# Editing a nanobody against an acyl carrier protein

Our target is an acyl carrier protein from Bacillota: MMSRKEIMDKIQDIFRNNFDDDTLIITESTSAQDIEDWDSFEQMRLIVAMEHEFKIKLDIRAVAALKDVGDMSRLIEKKLSIAQ

We start from this nanobody, numbered sequentially along its chain: QVQLVETGGGLVQAGGSLRLSCVASGGTFTISVNGWFRQAPGKERDFVAGIIFTIGLTYYQDSVKGRFTISRDNAKNTVYLQMNSLKPEDTAVYYCKADISSRGGSGSSELVWGRGTLVTVSS

Co-folded model of the target and the binder:
């Protein structure tokens, strides 16, 4: 089972790739207020990248509730535990 | 090599409706995310509506919620923007944007813009 740290490390890589910034550092409290280019279009791209990386499917209600990266990591962790 | 072409723009009176289309062509590709942006004279290009093809999740700018609907036809590589109850402030050039991927993953994605279609809403 993937650890919370491993999930966060993969999310870090997704963010760096999607925003084309290898120096970007994220934490569980990171939100759209912290990254200037993180608009609704980029939010959609992040969701697609998470589904691909973790081999999960995200539903509309769960995605609408995400406020920060911590919420993303918890949602991913939950989806991975169900797929076990 | 992938090209996006918007159609359906024009002149319409306030309260009217228009349907924009964005057709993607040019080889073999997968669209993962598609969106509409608009740019009024003297303003920055702003997000209007978007859709994630895999789960059908849609996002809308607050000012267009309830009036605009984004939809897709995967067989035609086409996304639509149905615009109802149009207002003069909706006047802008509307641009289609897509995240194009050969594998549907973040590592091989390419962002593509269309050339735009003008929408003019008169009072």
């Amino acid at each position: 089972m993937m650890s919370r740290k491993e999930i966060m490390d993969k999310i870090q890589d997704i963010f760096r790739n999607n925003f084309d910034d290898d120096t970007l550092i994220i934490t569980e409290s990171t939100s759209a207020q912290d990254i200037e280019d993180w608009d609704s279009f980029e939010q959609m791209r992040l969701i697609v990248a998470m589904e691909h990386e973790f081999k999960i499917k995200l539903d509309i209600r769960a995605v609408a509730a995400l406020k920060d990266v911590g919420d993303m990591s918890r949602l991913i962790e939950k989806k991975l535990s169900i797929a076990q | 090599q992938v090209q996006l072409v918007e159609t359906g723009g024009g002149l319409v009176q306030a309260g009217g409706s228009l349907r924009l289309s964005c057709v993607a062509s040019g080889g073999t590709f997968t669209i993962s995310v598609n969106g509409w942006f608009r740019q009024a004279p003297g303003k920055e290009r702003d997000f209007v509506a978007g859709i994630i093809f895999t789960i059908g999740l849609t996002y809308y700018q607050d000012s267009v919620k309830g009036r605009f609907t984004i939809s897709r036809d995967n067989a035609k590589n086409t996304v639509y923007l149905q615009m109802n109850s149009l207002k003069p402030e909706d006047t802008a050039v509307y641009y289609c944007k897509a995240d194009i991927s050969s594998r549907g993953g973040s590592g091989s994605s390419e962002l593509v813009w269309g050339r735009g279609t003008l929408v003019t809403v008169s009072s």

All the structures and binding outcomes that follow are computed predictions, not experimental measurements.

## 1. Position 111

We begin in CDR3 with L to G at position 111. In the starting design, our template for now, this leucine rests against the target's R45.

The edit is expected to reduce affinity sharply. Glycine keeps no lasting contact with the target. An arginine has a hydrocarbon stretch below its charged tip, and the leucine probably helps by covering it. Glycine may also make the loop floppier.

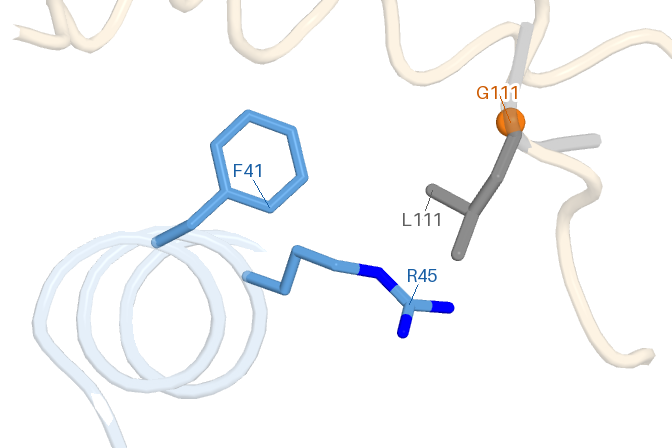
L to G at position 111 beside target F41 and R45, with the old side chain in gray, the new one in orange and target residues in blue. The close-ups each come from a single predicted structure, whose polar contacts are dashed; the text counts only contacts that most of the models share.

## 2. Positions 50 and 99

Now take G to W at position 50, together with D to Q at position 99. The CDR2 glycine only grazes the target's M44, while the CDR3 aspartate lies against target R45 and forms a salt bridge with it.

This variant underperforms badly in silico, and no reliable complex emerges. Tryptophan may be too bulky, or the lost charge may matter, but we cannot separate the edits.

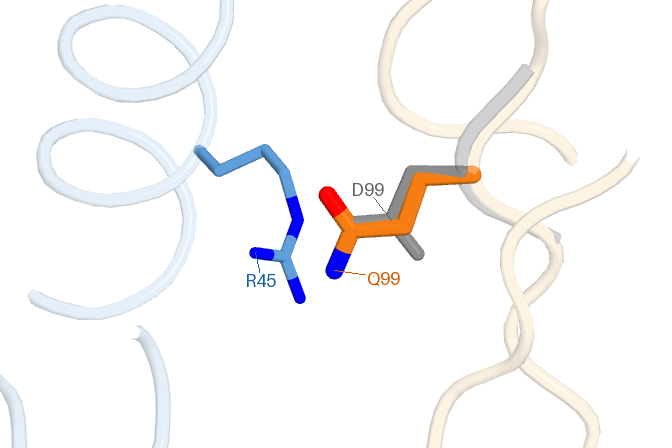
D to Q at position 99 near target R45, with the variant superimposed on the template's pose.

## 3. Position 107

Here we try G to T at position 107, a CDR3 residue that just brushes the target's N17.

Predicted binding is essentially unchanged. The threonine finds no steady partner, which suggests that this spot contributes little. We keep the template.

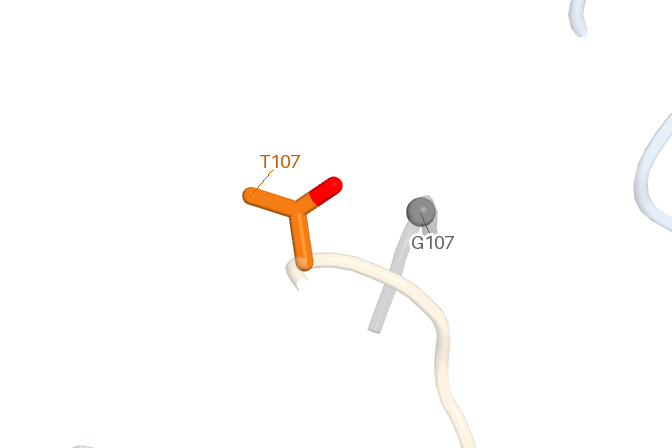
G to T at position 107, with the old binder superimposed on the new pose and no target residue near enough to draw.

## 4. Position 50

Consider G to L at position 50, on its own. Again, the glycine lies at the very edge of contact with target M44.

We get what is expected to be a much weaker binder, with no trustworthy pose. Both variants that enlarge this residue fare alike, so the target's helix probably needs the room that glycine leaves.

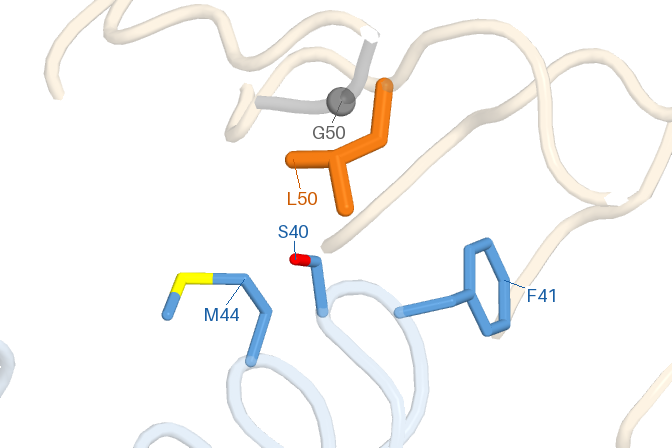
G to L at position 50, with target S40, F41 and M44.

## 5. Positions 33 and 109

This variant pairs V to W at position 33 with S to L at position 109. The CDR1 valine nestles against the target's F41, M44 and R45, and the CDR3 serine hydrogen-bonds to that same arginine.

The pair is predicted to impair binding severely, and the placement of the nanobody becomes uncertain. A tryptophan could crowd the helix, and leucine cannot make the serine's hydrogen bond. Either edit might be responsible.

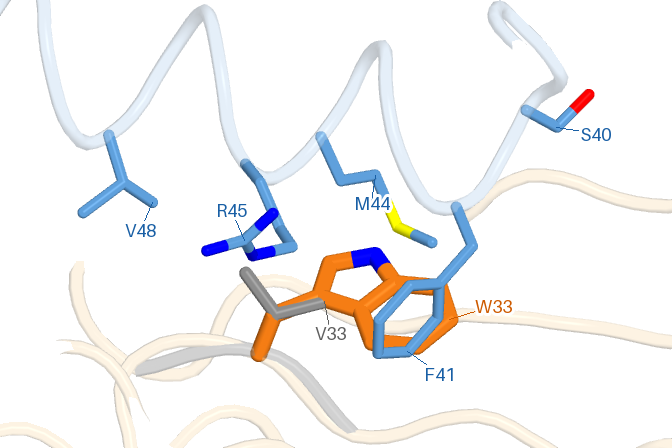
V to W at position 33 among target S40, F41, M44, R45 and V48, with the variant overlaid on the template's pose.

## 6. Position 54

Turn to CDR2 and T to R at position 54. The threonine donates a hydrogen bond to the target's E51.

This edit is expected to enhance affinity, and the variant becomes our template. The arginine forms a salt bridge with E51, lies along target K57 and hydrogen-bonds to the backbone of target L58. Next door, the binder's I55 picks up target I60. Length and positive charge seem to let one side chain tie into both the helix and the loop beyond it.

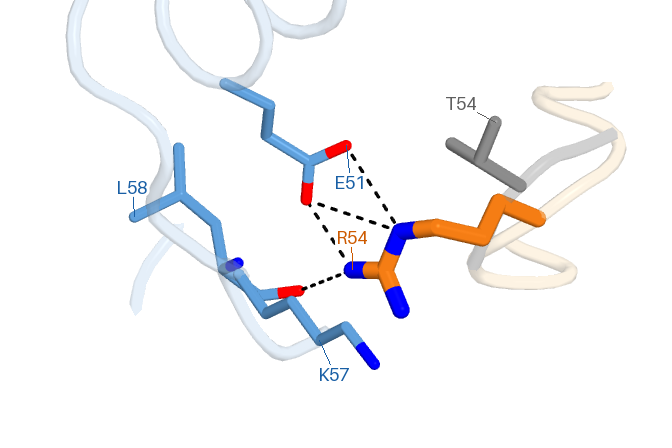
T to R at position 54, with target E51, K57 and L58.

## 7. Position 54

We stay here for R to S at position 54, replacing the residue that engages target E51, K57 and L58.

The change is computed to be unfavorable. Serine hydrogen-bonds to E51 but loses the loop, and the binder's I55 lets go of target I60. A short, neutral side chain apparently does only part of the job, so arginine stays.

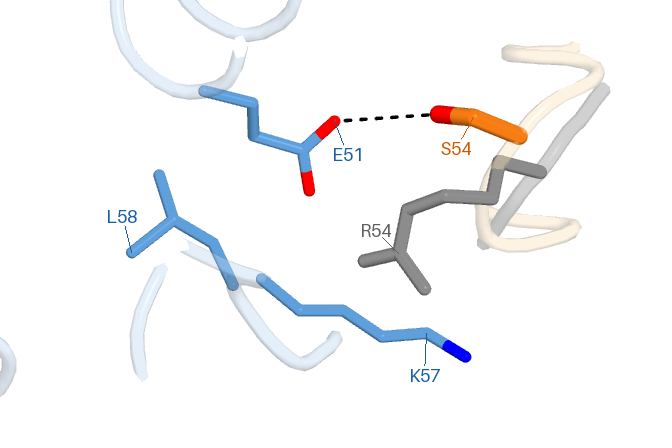
R to S at position 54, with target E51, K57 and L58.

## 8. Positions 33 and 54

Now combine V to I at position 33 with R to L at position 54. The valine touches target F41, M44 and R45, and the arginine spans target E51, K57 and L58.

In silico, the variant underperforms by a wide margin and yields no dependable pose. Leucine has nothing to offer a glutamate's charge, and isoleucine adds bulk against the helix. This variant alone cannot tell us which matters.

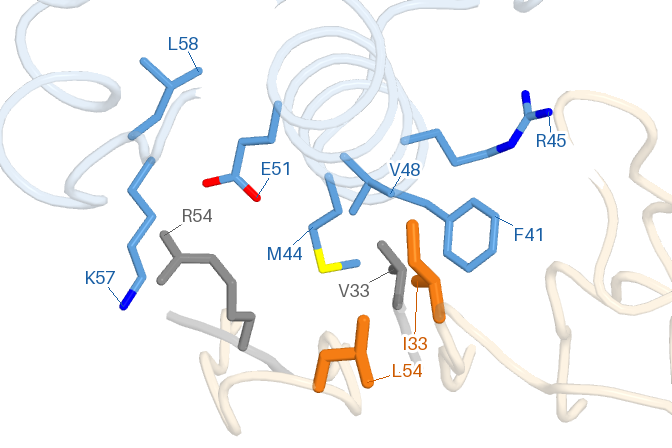
V to I at position 33 and R to L at position 54, with target F41, M44, R45, V48, E51, K57 and L58.

## 9. Positions 34 and 101

Our next edits are N to T at position 34, in CDR1, and S to R at position 101, in CDR3. The asparagine skims target F41 and M44, and the serine has no regular partner.

Together they are predicted to improve binding, so both enter the template. The threonine remains peripheral, while the arginine reaches target H52. The binder's V33 also gains target V48, and its L111 gains target F41. Closer packing along the helix may explain the result, though we cannot credit either edit alone.

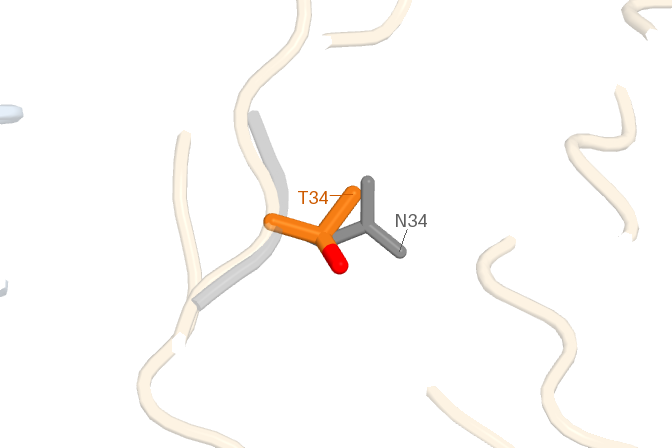
N to T at position 34, with no target residue close enough to show.

## 10. Position 33

Let us look at V to I at position 33 by itself. The valine now contacts target F41, M44, R45 and V48.

Expected affinity stays about level, and we retain valine. Isoleucine touches the same residues, although the binder's D99 packs less against target R45. An extra carbon evidently fits, which makes the leucine at position 54 the likelier problem in variant 8, bearing in mind that the template has since changed.

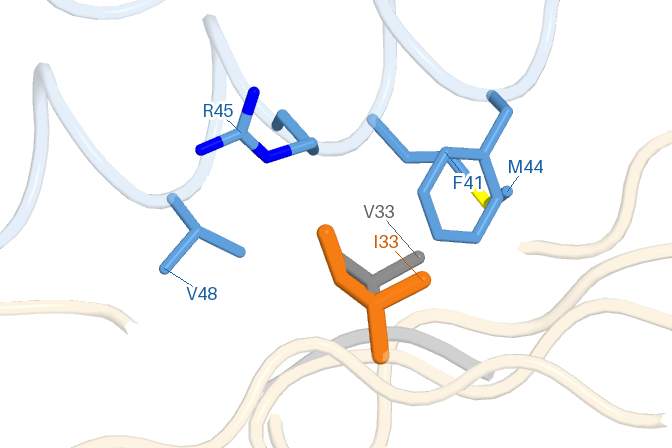
V to I at position 33, with target F41, M44, R45 and V48.

## 11. Position 54

On the current template, we revisit R to S at position 54. The arginine still holds target E51, K57 and L58.

Once more, the variant is expected to be a weaker binder. Only a hydrogen bond to E51 remains, and the binder's I55 again loses target I60. The repetition supports our reading that reach and charge count here.

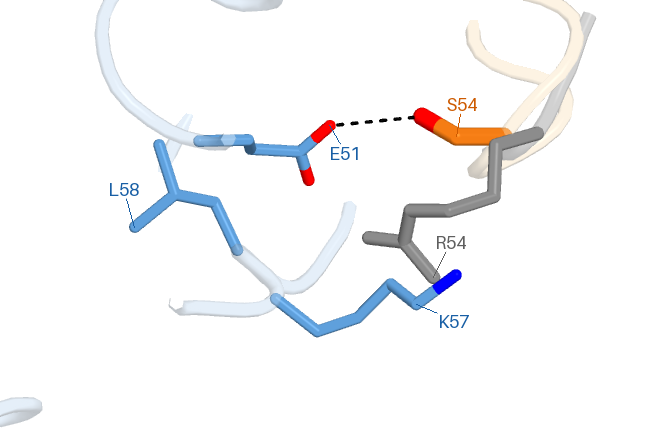
R to S at position 54, shown against target E51, K57 and L58.

## 12. Position 34

What about T to E at position 34? This threonine makes only glancing contact with target F41 and M44.

The edit is computed to be roughly neutral, and threonine stays. Glutamate just grazes F41, and the binder's L111 loses its contact with that ring. Since even a charge is tolerated, this side chain probably does little directly at the interface.

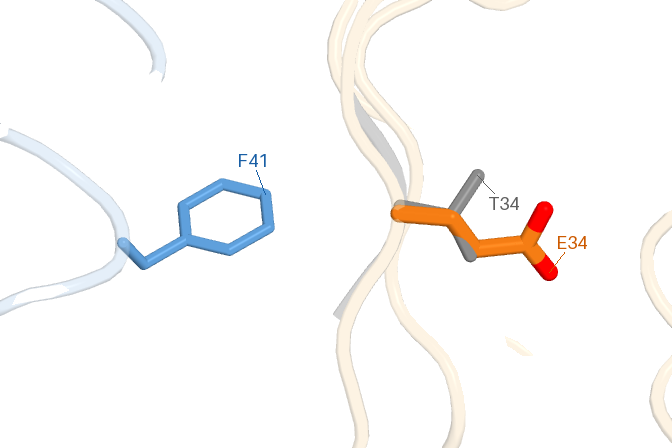
T to E at position 34, with target F41.

## 13. Position 59

Back in CDR2, we test Y to L at position 59. The tyrosine covers the target's S40, Q43 and M44.

The variant performs about as well as the template in silico, so we leave the tyrosine in place. Leucine keeps S40 and M44 but misses Q43, and the binder's L57 parts from target V63. Nonpolar cover seems to be enough here, with or without a ring.

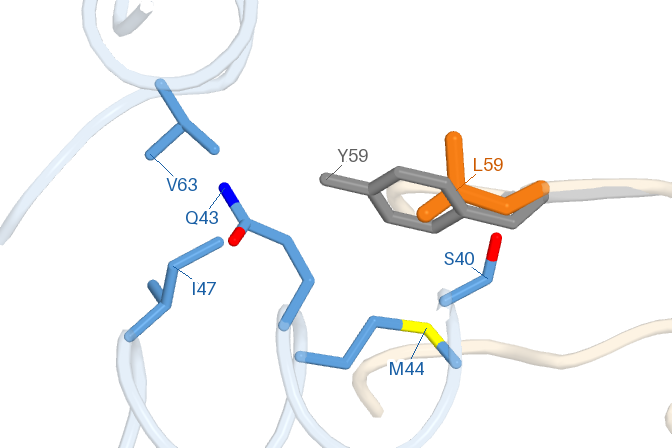
Y to L at position 59, with target S40, Q43, M44, I47 and V63.

## 14. Positions 54 and 99

Here R to S at position 54 comes with D to L at position 99. The arginine contacts target E51, K57 and L58, and the aspartate pairs with target R45.

The combination is expected to reduce affinity. Serine hydrogen-bonds to E51 and makes a backbone hydrogen bond with K57, while leucine merely skims target R45 and V48. The binder's V33 and S109 both lose R45, and its I55 trades target I60 for K57. Because the serine edit is already unfavorable alone, we cannot say what the aspartate is worth.

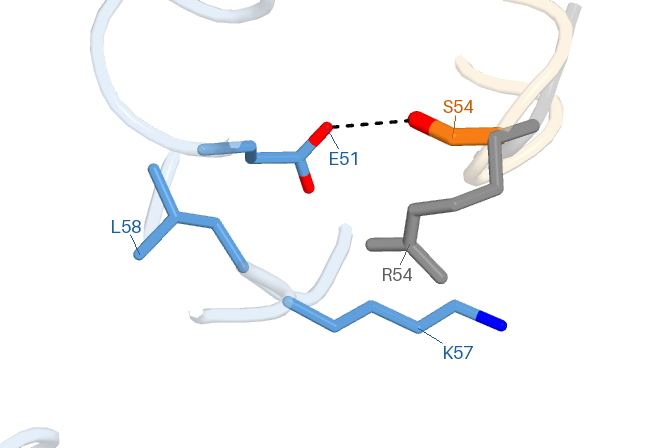
R to S at position 54, with target E51, K57 and L58 drawn.

## 15. Position 57

Now consider L to A at position 57. This CDR2 leucine sits against the target's I60 and V63.

The variant outperforms the template in silico and replaces it. Alanine hardly reaches those residues, but the binder's I55 gains target E51, L58 and D59. Meanwhile, binder V33 loses target V48, and binder S109 drops its hydrogen bond to target R45. A smaller side chain plausibly lets CDR2 settle closer to the target's loop, outweighing those losses.

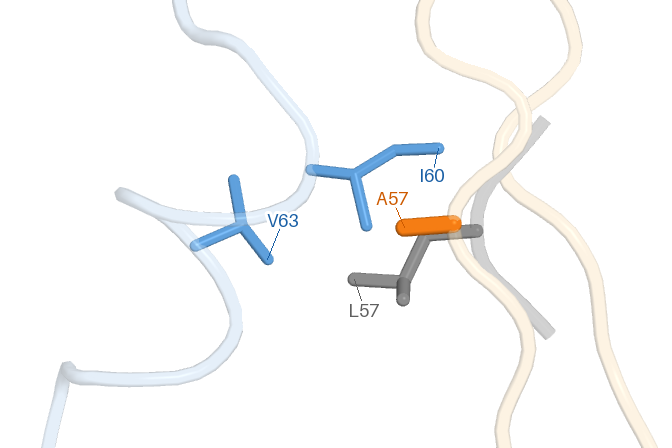
L to A at position 57, with target I60 and V63.

## 16. Position 35

We come to G to P at position 35, a CDR1 glycine in faint contact with target F41.

Proline is predicted to impair binding greatly, and the template stands. It does press against F41, but the binder's F47 loses that ring and its V33 loses target R45. The rigid residue may distort the backbone or push the phenylalanine away from its other partners.

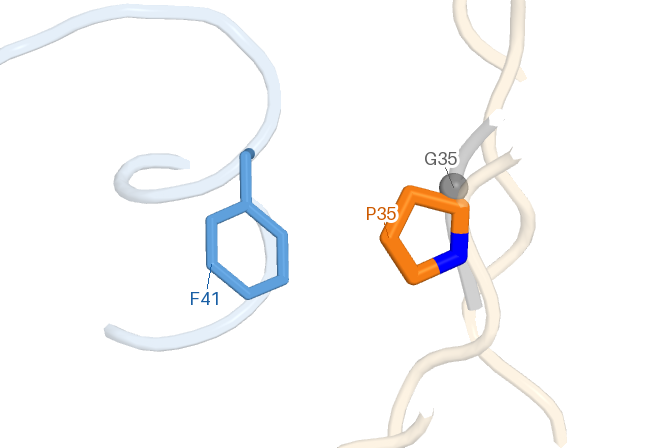
G to P at position 35, with target F41.

## What this target asks of a binder

The best design is variant 15, which carries N to T at position 34, T to R at position 54, L to A at position 57 and S to R at position 101. It is expected to be a much stronger binder than the starting nanobody, and its interface is modelled with confidence.

Its sequence is: QVQLVETGGGLVQAGGSLRLSCVASGGTFTISVTGWFRQAPGKERDFVAGIIFRIGATYYQDSVKGRFTISRDNAKNTVYLQMNSLKPEDTAVYYCKADIRSRGGSGSSELVWGRGTLVTVSS

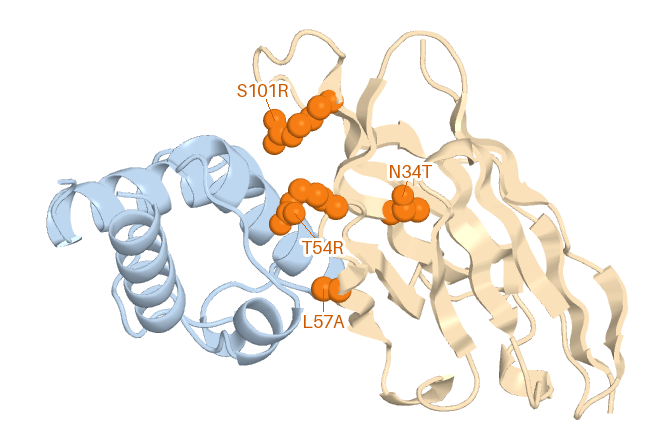
The whole final complex, with the target in pale blue, the binder in pale orange and side chains that differ from the start as orange spheres.

The predictions favor a largely nonpolar cradle for the target's helix around F41 and M44. The binder supplies it through V33, F37, F47, I52, Y59 and the hydrocarbon part of K97. Isoleucine serves about equally at position 33, as does leucine at 59, while F37, F47, I52 and K97 are untested. Binder L111 covers target F41 and R45, and D99 pairs with R45, though that salt bridge is never tested alone.

At target E51 and the adjoining loop, the predictions favor a long, positive arginine at binder position 54, with a small residue at 57 that appears to let I55 pack closely. Threonine at 34 and arginine at 101 are supported only as a pair, and the arginine's contact with target H52 is not a steady feature of the final model.

They argue against shortening position 54 to serine, probably against leucine there too, and against stripping the side chain from 111, adding bulk at 50 or placing proline at 35. In these models, the target wants its helix covered, E51 met by an opposite charge, and enough room for the binder to sit close.